# Side-chain swaps in a minibinder for DinB

The target is the damage-inducible protein DinB.

Target sequence: MPYDTLRVFRKHARNNRLANLRLHRACLQLSQEAFVARRVSFFPTIRATLNHIYTVDRFYIDALQGGTLGYAAFAEEQPFASMAALHGAQTELDEVLIAFVDGLDEDGLSALVNIHRGERIQLDRRDDILSHLFQHQTHHRGQVHAMLSGTAVKPPQLDEFIVGDDAQARKDEMDALGWKEDDLMFPARRPA

Starting binder sequence: MDVDLSAFENIDLRSAMRQLFDELAEGEITVDEAREKAERLMAPYMTPELREAFEEILRENGL

Predicted complex (target, then binder):
Amino acid sequence: MPYDTLRVFRKHARNNRLANLRLHRACLQLSQEAFVARRVSFFPTIRATLNHIYTVDRFYIDALQGGTLGYAAFAEEQPFASMAALHGAQTELDEVLIAFVDGLDEDGLSALVNIHRGERIQLDRRDDILSHLFQHQTHHRGQVHAMLSGTAVKPPQLDEFIVGDDAQARKDEMDALGWKEDDLMFPARRPA
Amino acid sequence: MDVDLSAFENIDLRSAMRQLFDELAEGEITVDEAREKAERLMAPYMTPELREAFEEILRENGL
Repeated sequence: MPYDTLRVFRKHARNNRLANLRLHRACLQLSQEAFVARRVSFFPTIRATLNHIYTVDRFYIDALQGGTLGYAAFAEEQPFASMAALHGAQTELDEVLIAFVDGLDEDGLSALVNIHRGERIQLDRRDDILSHLFQHQTHHRGQVHAMLSGTAVKPPQLDEFIVGDDAQARKDEMDALGWKEDDLMFPARRPA
Repeated sequence: MDVDLSAFENIDLRSAMRQLFDELAEGEITVDEAREKAERLMAPYMTPELREAFEEILRENGL
């Protein structure tokens, strides 16, 4: 059976959505004071870190789709003042990412993407940019997870990639997302 | 505050520097606090060019 590279990226996009849902449900329990409180981290607040995930996602997802937004994605570094607004915006963007990845074939994965960096254009493979986006998200979710330890809100379990052994632990999230285990674990192979 | 971030090509560092200069412009931190924070942010990248770029931005803004 040939290896299915599309499955890997489609699952990563879904894992990203699940991880953000889980983290955001925890962060939605924060008071506004806790959300904006200064802490020891690379970005000094939970608000700043979660907004950074969003703005970087906008930067890369627009480029992946053939857009030219570039550094305009960062015109406001913290566009969302409340966790509720941020959660809504990130949810919408996570769904855009899933739909985009679901629409790719293998040629689409290997194609070059233009990333506009002011007066220069970075050229990289779409699969490398997707992989970077997933790593970037995970990196900063880890920073938020660490900052939650200084709040009254328990850090959620984020050390997971949708593996079979953890199915019961994610049941509530799967139900909320409308996802079925078999569709993630054993998807029908799409043509190249 | 006029801020040329072209030297800061790493996206995470660029965003952190933008926010640091915003804090400085709004009076939320002092120049000495900005230097201290900038040193911590730049340290993983270990490049004199970044330090020089940071100081040039301060000079161009009269600081």

All structures here are computer models, and the binding outcomes drawn from them are predictions, not measurements.

## 1. Binder positions 11 and 15

The first mutant has aspartate in place of Ile11 and arginine in place of Ser15, both in the binder's first helix. Ile11 rests against the target's Phe59, Phe74 and Arg117, while Ser15 touches target Phe43 and hydrogen-bonds to Glu77.

The mutant comes out far behind its parent, the starting design, in the prediction, and has no reliable pose. A charge among aromatic rings could be costly, as could a long side chain where serine fits.

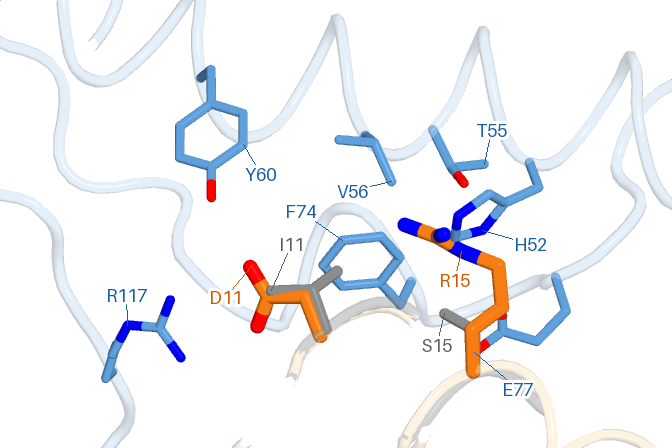
Aspartate 11 and arginine 15 laid onto the parent's pose near target Phe74 and Glu77, with old side chains gray, new ones orange and target residues blue. Only one of the repeated predictions is pictured each time, with dashes for its possible hydrogen bonds; the text goes by what most predictions agree on, which may be fewer bonds.

## 2. Binder positions 12 and 19

Next come tyrosine in place of Asp12 and methionine in place of Gln19, on the same helix. Asp12 lies against target Phe42 and hydrogen-bonds to His52, His136 and His140. Gln19 touches target Glu77 and hydrogen-bonds to Gln78.

By the score this mutant is greatly inferior, and its placement is uncertain. A bulky ring probably cannot reproduce the carboxylate's bonds to the histidines.

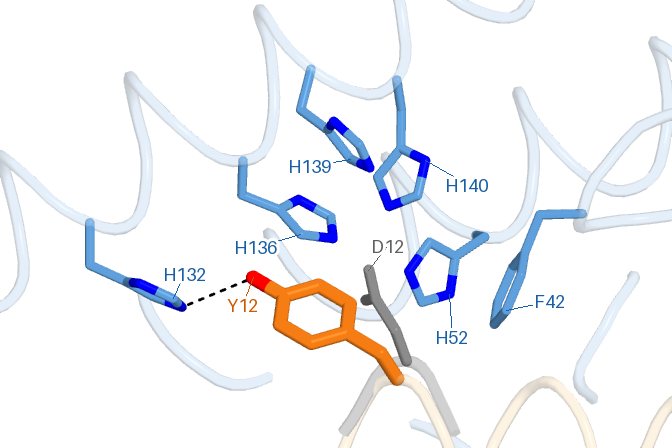
Tyrosine in place of Asp12, with target Phe42, His52, His136 and His140.

## 3. Binder positions 12 and 19

Glutamine in place of Asp12, the partner of the target's histidines, accompanies histidine in place of Gln19, the partner of target Gln78.

The prediction puts the mutant behind, again without a trustworthy pose. Glutamine is polar but longer than aspartate and uncharged, which may suit the histidines less well.

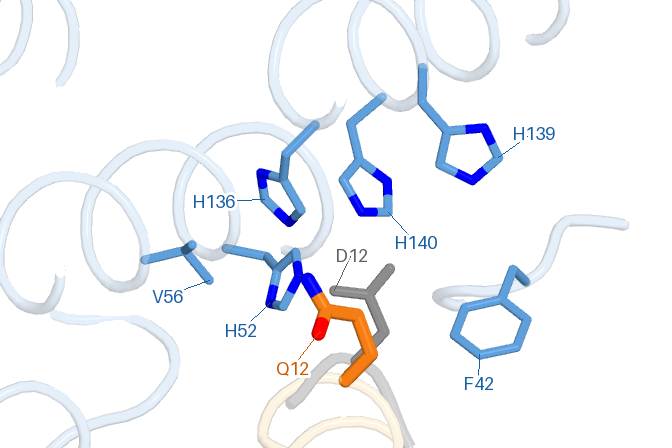
Glutamine in place of Asp12, near target His52, His136 and His140.

## 4. Binder positions 19 and 29

This mutant has methionine in place of Gln19, which contacts target Glu77 and Gln78, and valine in place of Ile29, a loop residue with no lasting target contact.

It is superior by the score and becomes the parent. Met19 gives up the hydrogen bond but nestles against target Phe43, Ala48 and Glu77, while Val29 only grazes target Arg38. Added nonpolar packing is the likely benefit, although the swaps are not separated. The result also points to Tyr12 as the trouble in mutant 2.

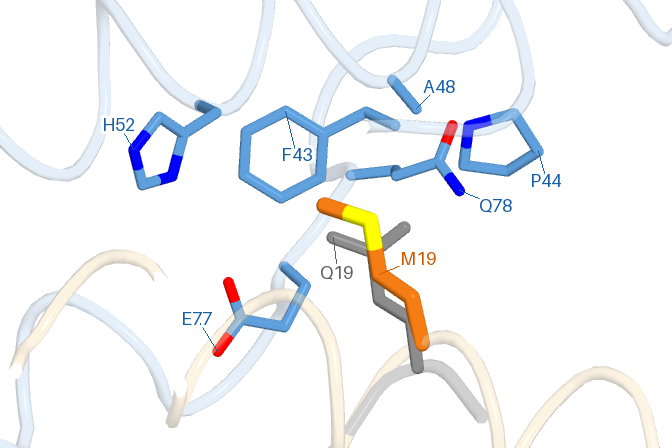
Methionine in place of Gln19, beside target Phe43, Ala48, Glu77 and Gln78.

## 5. Binder positions 14 and 16

The swaps are asparagine in place of Arg14 and valine in place of Ala16, both in the first helix. Arg14 leans on target Tyr71, and Ala16 on target Phe42 and Phe43.

This pair falls far behind in the prediction, with no dependable pose. Asparagine may be too short to reach the tyrosine, and branched valine may crowd the phenylalanines. Both also favor helices less than the residues they replace.

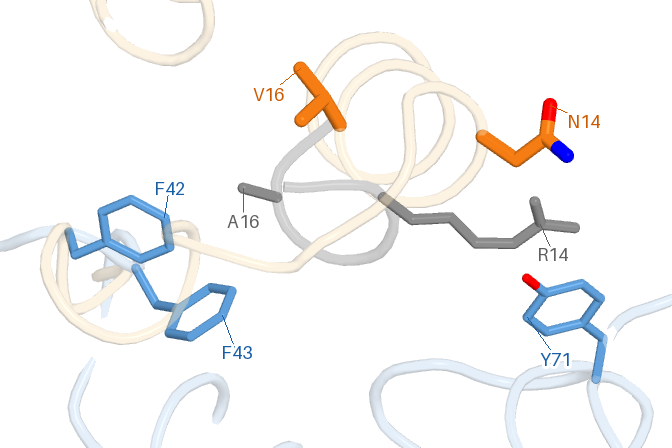
Asparagine 14 and valine 16 laid onto the parent's pose, with target Phe42, Phe43 and Tyr71.

## 6. Binder positions 9 and 18

Methionine in place of Glu9 comes with leucine in place of Arg18. Glu9, in a loop, forms a salt bridge with target Arg120 and a backbone hydrogen bond to Arg117. In this parent, Arg18 packs against target Glu77 and forms a salt bridge with it.

The mutant is inferior by the score. Met9 merely brushes target Arg117, and Leu18 keeps only the packing against Glu77. The lost charge pairs plausibly explain the decline.

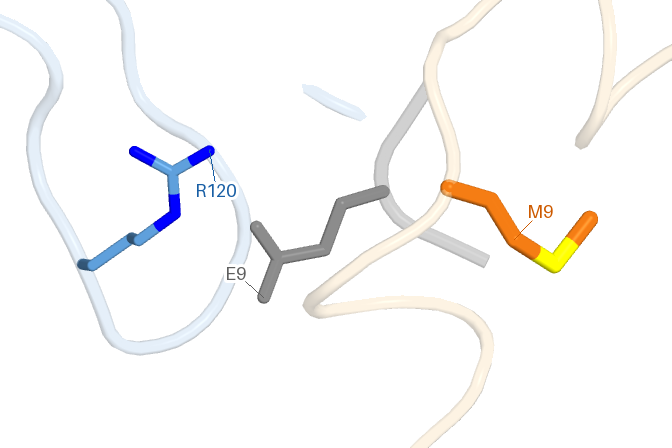
Methionine in place of Glu9, with target Arg120.

## 7. Binder positions 15 and 28

Here the binder has glutamine in place of Ser15, which touches target Phe43 and bonds to Glu77, and threonine in place of Glu28, a loop residue just within reach of target Arg38.

It comes out behind in the prediction. Gln15 contacts target Phe43, His52 and Phe74 but loses the bond to Glu77, while Thr28 remains marginal. Wider contact may not repay the loss of a well-placed hydroxyl.

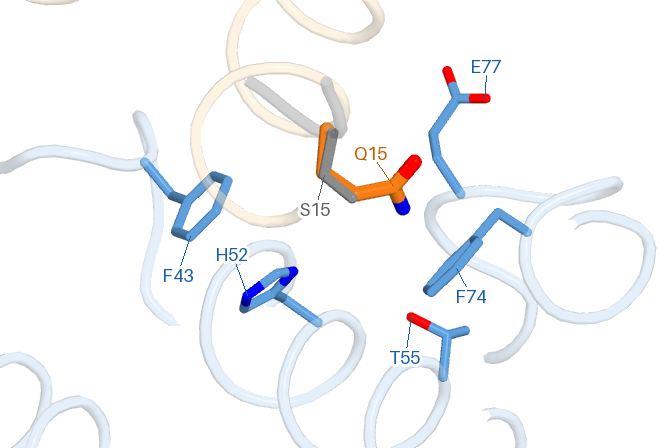
Glutamine in place of Ser15, among target Phe43, His52, Phe74 and Glu77.

## 8. Binder positions 9 and 18

Tryptophan in place of Glu9 and tyrosine in place of Arg18 alter the residues that pair with target Arg120 and Glu77, respectively.

The score rates this mutant inferior. Trp9 retains the backbone bond to target Arg117 and Tyr18 rests on Glu77, but neither salt bridge survives. As in mutant 6, packing seems a poor substitute for polar pairing.

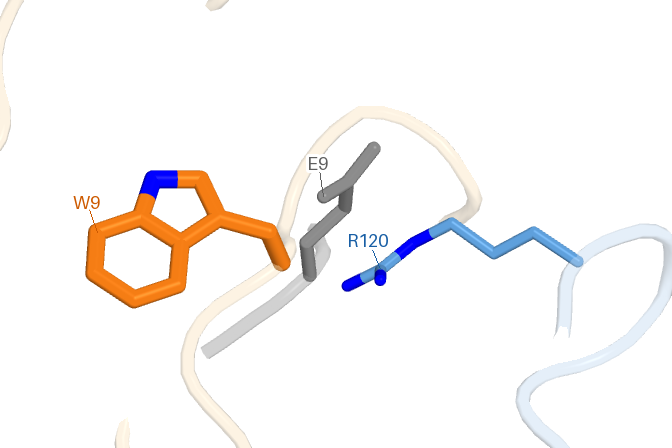
Tryptophan in place of Glu9, with target Arg120.

## 9. Binder positions 12 and 15

Serine in place of Asp12 and glycine in place of Ser15 shorten the side chains that bond to the target's histidines and Glu77.

In the prediction the mutant lands far behind, and no convincing pose emerges. Serine probably cannot span the histidines, while glycine removes a hydroxyl and may loosen the helix.

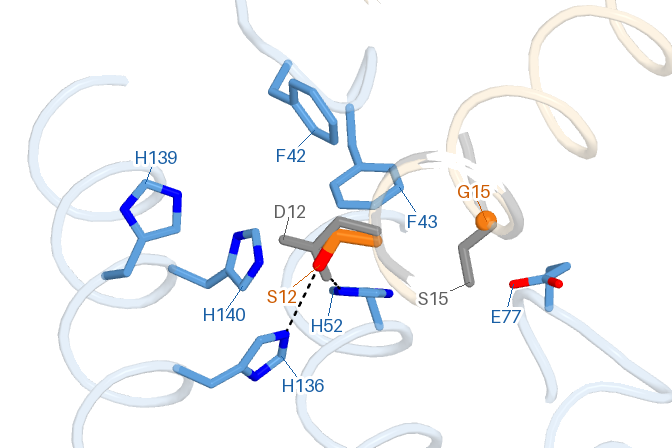
Serine 12 and glycine 15, with target His52, Glu77, His136 and His140.

## 10. Binder positions 12 and 14

This mutant carries arginine in place of Asp12, at the target's histidine cluster, and phenylalanine in place of Arg14, which lies on target Tyr71.

It is much inferior by the score and cannot be placed with confidence. A long cation is probably ill suited to a site that accepts a short anion, though Phe14 may contribute.

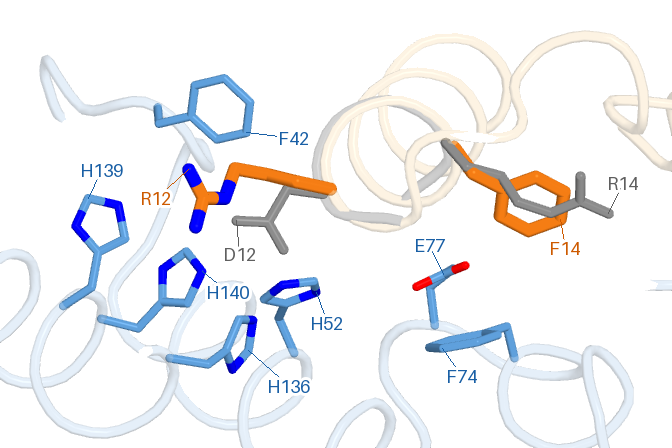
Arginine 12 and phenylalanine 14, with target His52, Phe74, His136 and His140.

## 11. Binder positions 12 and 16

Leucine in place of Asp12 joins phenylalanine in place of Ala16. Both old residues touch target Phe42, with Asp12 also bonding to the histidines and Ala16 reaching Phe43.

The prediction leaves this mutant far behind. Leu12 packs against target Phe42 and Phe43 without the histidine bonds, and Phe16 meets only Phe42. Elsewhere, binder Glu9 gains a backbone bond to target Tyr71 and binder Met42 meets target Phe42. This suggests a shifted binder whose new contacts cannot make up for those lost.

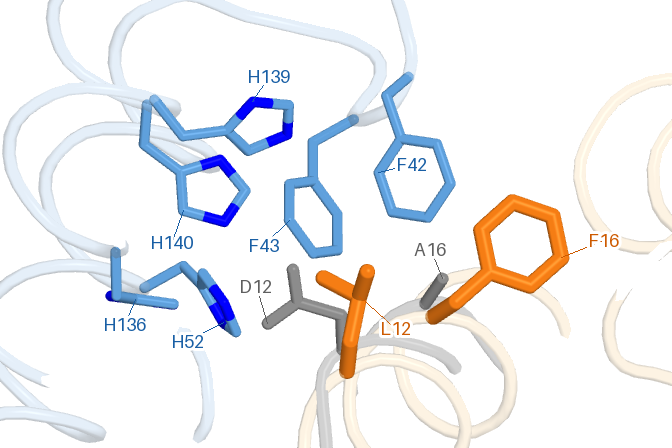
Leucine 12 and phenylalanine 16, with target Phe42, Phe43 and the neighboring histidines.

## 12. Binder positions 12 and 18

Glutamine in place of Asp12, at the target's histidines, is now combined with lysine in place of Arg18, the salt-bridge partner of target Glu77.

The result is inferior by the score. Gln12 touches target Phe42 and Phe43 and bonds to His140, but not to His52 or His136. Lys18 still lies on target Glu77, trading the salt bridge for a bond to the backbone of Ala75. Partial hydrogen bonding may explain why both Gln12 mutants lose less than the others altered at this position.

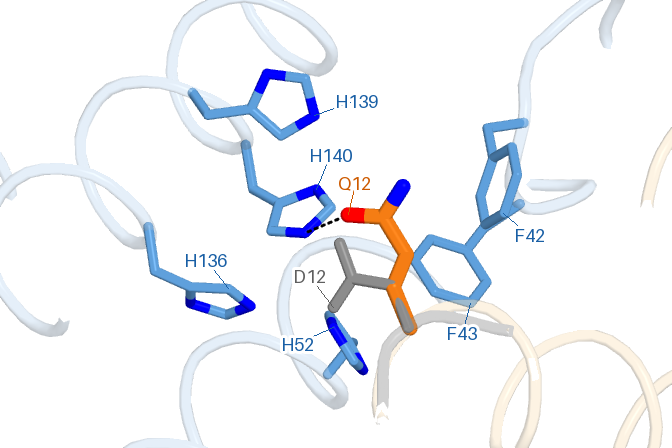
Glutamine in place of Asp12, with target Phe42, Phe43, His52, His136 and His140.

## 13. Binder positions 12 and 28

The binder takes tyrosine in place of the histidine-bonded Asp12 and glutamine in place of Glu28, which skims target Arg38.

It trails far behind in the prediction, with no credible pose. Since Glu28 is peripheral and mutant 2 fares similarly, tyrosine is the likelier cause.

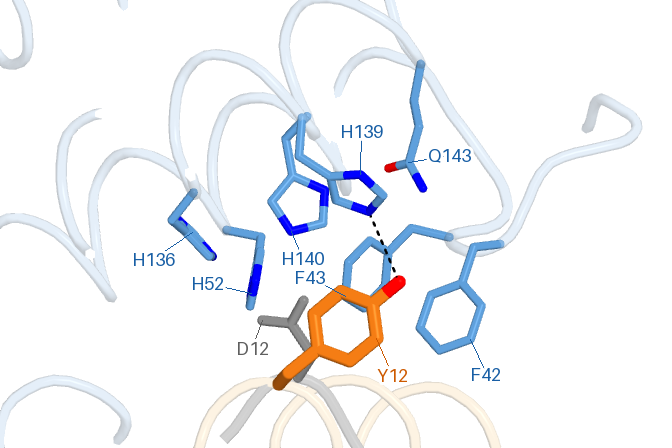
Tyrosine in place of Asp12, near target His52, His136, His139 and His140.

## 14. Binder positions 18 and 23

Histidine in place of Arg18 and aspartate in place of Glu23 change first-helix residues that form salt bridges with target Glu77 and Arg38, respectively.

This mutant comes out ahead in the prediction and is the new parent. His18 packs against target Glu77 and hydrogen-bonds to it, and Asp23 keeps the bridge to Arg38. Position 18 therefore appears not to need a salt bridge. Shorter side chains may hold these polar contacts with less loss of freedom, but neither swap can be credited alone.

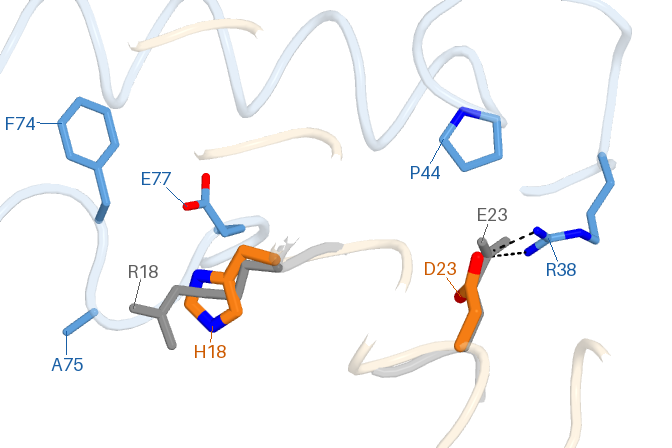
Histidine 18 and aspartate 23, with target Glu77 and Arg38.

## 15. Binder positions 37 and 46

Tyrosine in place of Lys37, in the second helix, is paired with proline in place of Met46, in a loop. Lys37 makes only glancing contact with target Ser41 and Phe42, and Met46 has no persistent contact.

The mutant is superior by the score, and both swaps carry forward. Tyr37 hydrogen-bonds to the backbone of target Phe42, while Pro46 makes no steady contact. Binder His18 also gains a bond to the backbone of target Phe74, and Met19 now touches target Gln78. The added contacts may explain the gain, and proline may help by stiffening its loop.

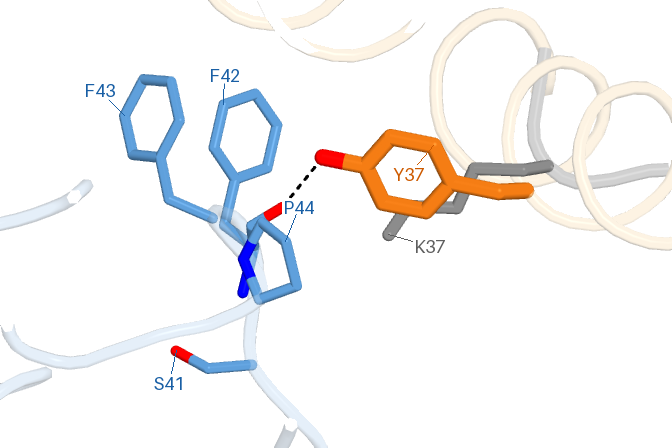
Tyrosine in place of Lys37, beside target Ser41, Phe42 and Phe43.

## 16. Binder positions 13 and 28

This mutant has glutamate in place of Leu13 and aspartate in place of Glu28. The old residues lie at the fringes of target Phe42 and Arg38, respectively.

The prediction places it behind the parent. Glu13 still only grazes target Phe42, and Asp28 has no stable contact. These small changes do not explain the outcome.

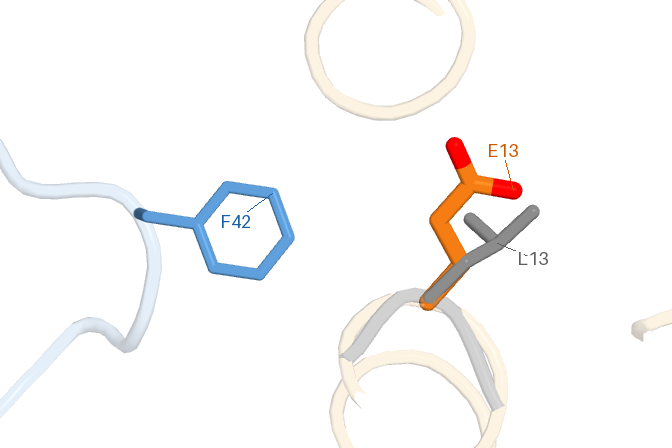
Glutamate in place of Leu13, near target Phe42.

## What the predictions favor

The best design is mutant 15, far superior to the start by the score and modeled with a confident interface. It carries His18, Met19, Asp23, Val29, Tyr37 and Pro46.

Final binder sequence: MDVDLSAFENIDLRSAMHMLFDDLAEGEVTVDEAREYAERLMAPYPTPELREAFEEILRENGL

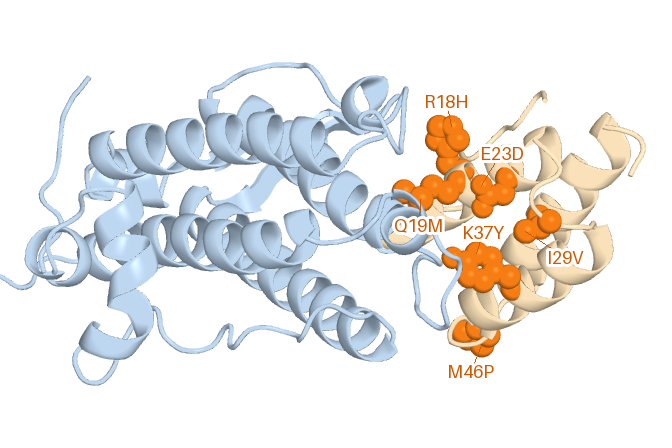
The final complex, with the target pale blue, the binder pale orange and side chains that differ from the start as orange spheres.

The predictions favor a short carboxylate at binder position 12, facing target His52, His136 and His140. Every mutant that replaces it falls behind, though always with a second swap present.

Around it, the favored binder has nonpolar Ile11 against target Phe59 and Phe74, small Ser15 and Ala16 by target Phe43, and flexible Met19 over target Phe43 and Ala48. Binder Arg14 covers target Tyr71, and binder Leu41 rests on target Phe42.

Polar pairings complete the interface: acids at binder positions 9 and 23 for target Arg120 and Arg38, hydrogen-bond donors at 15 and 18 for target Glu77, and tyrosine at 37 for the backbone of target Phe42.

The predictions argue against replacing Asp12, adding charge at 11, enlarging 15 or 16, and trading the polar contacts at 9 and 18 for packing alone. Because the swaps come in pairs, these position-by-position preferences remain inferences.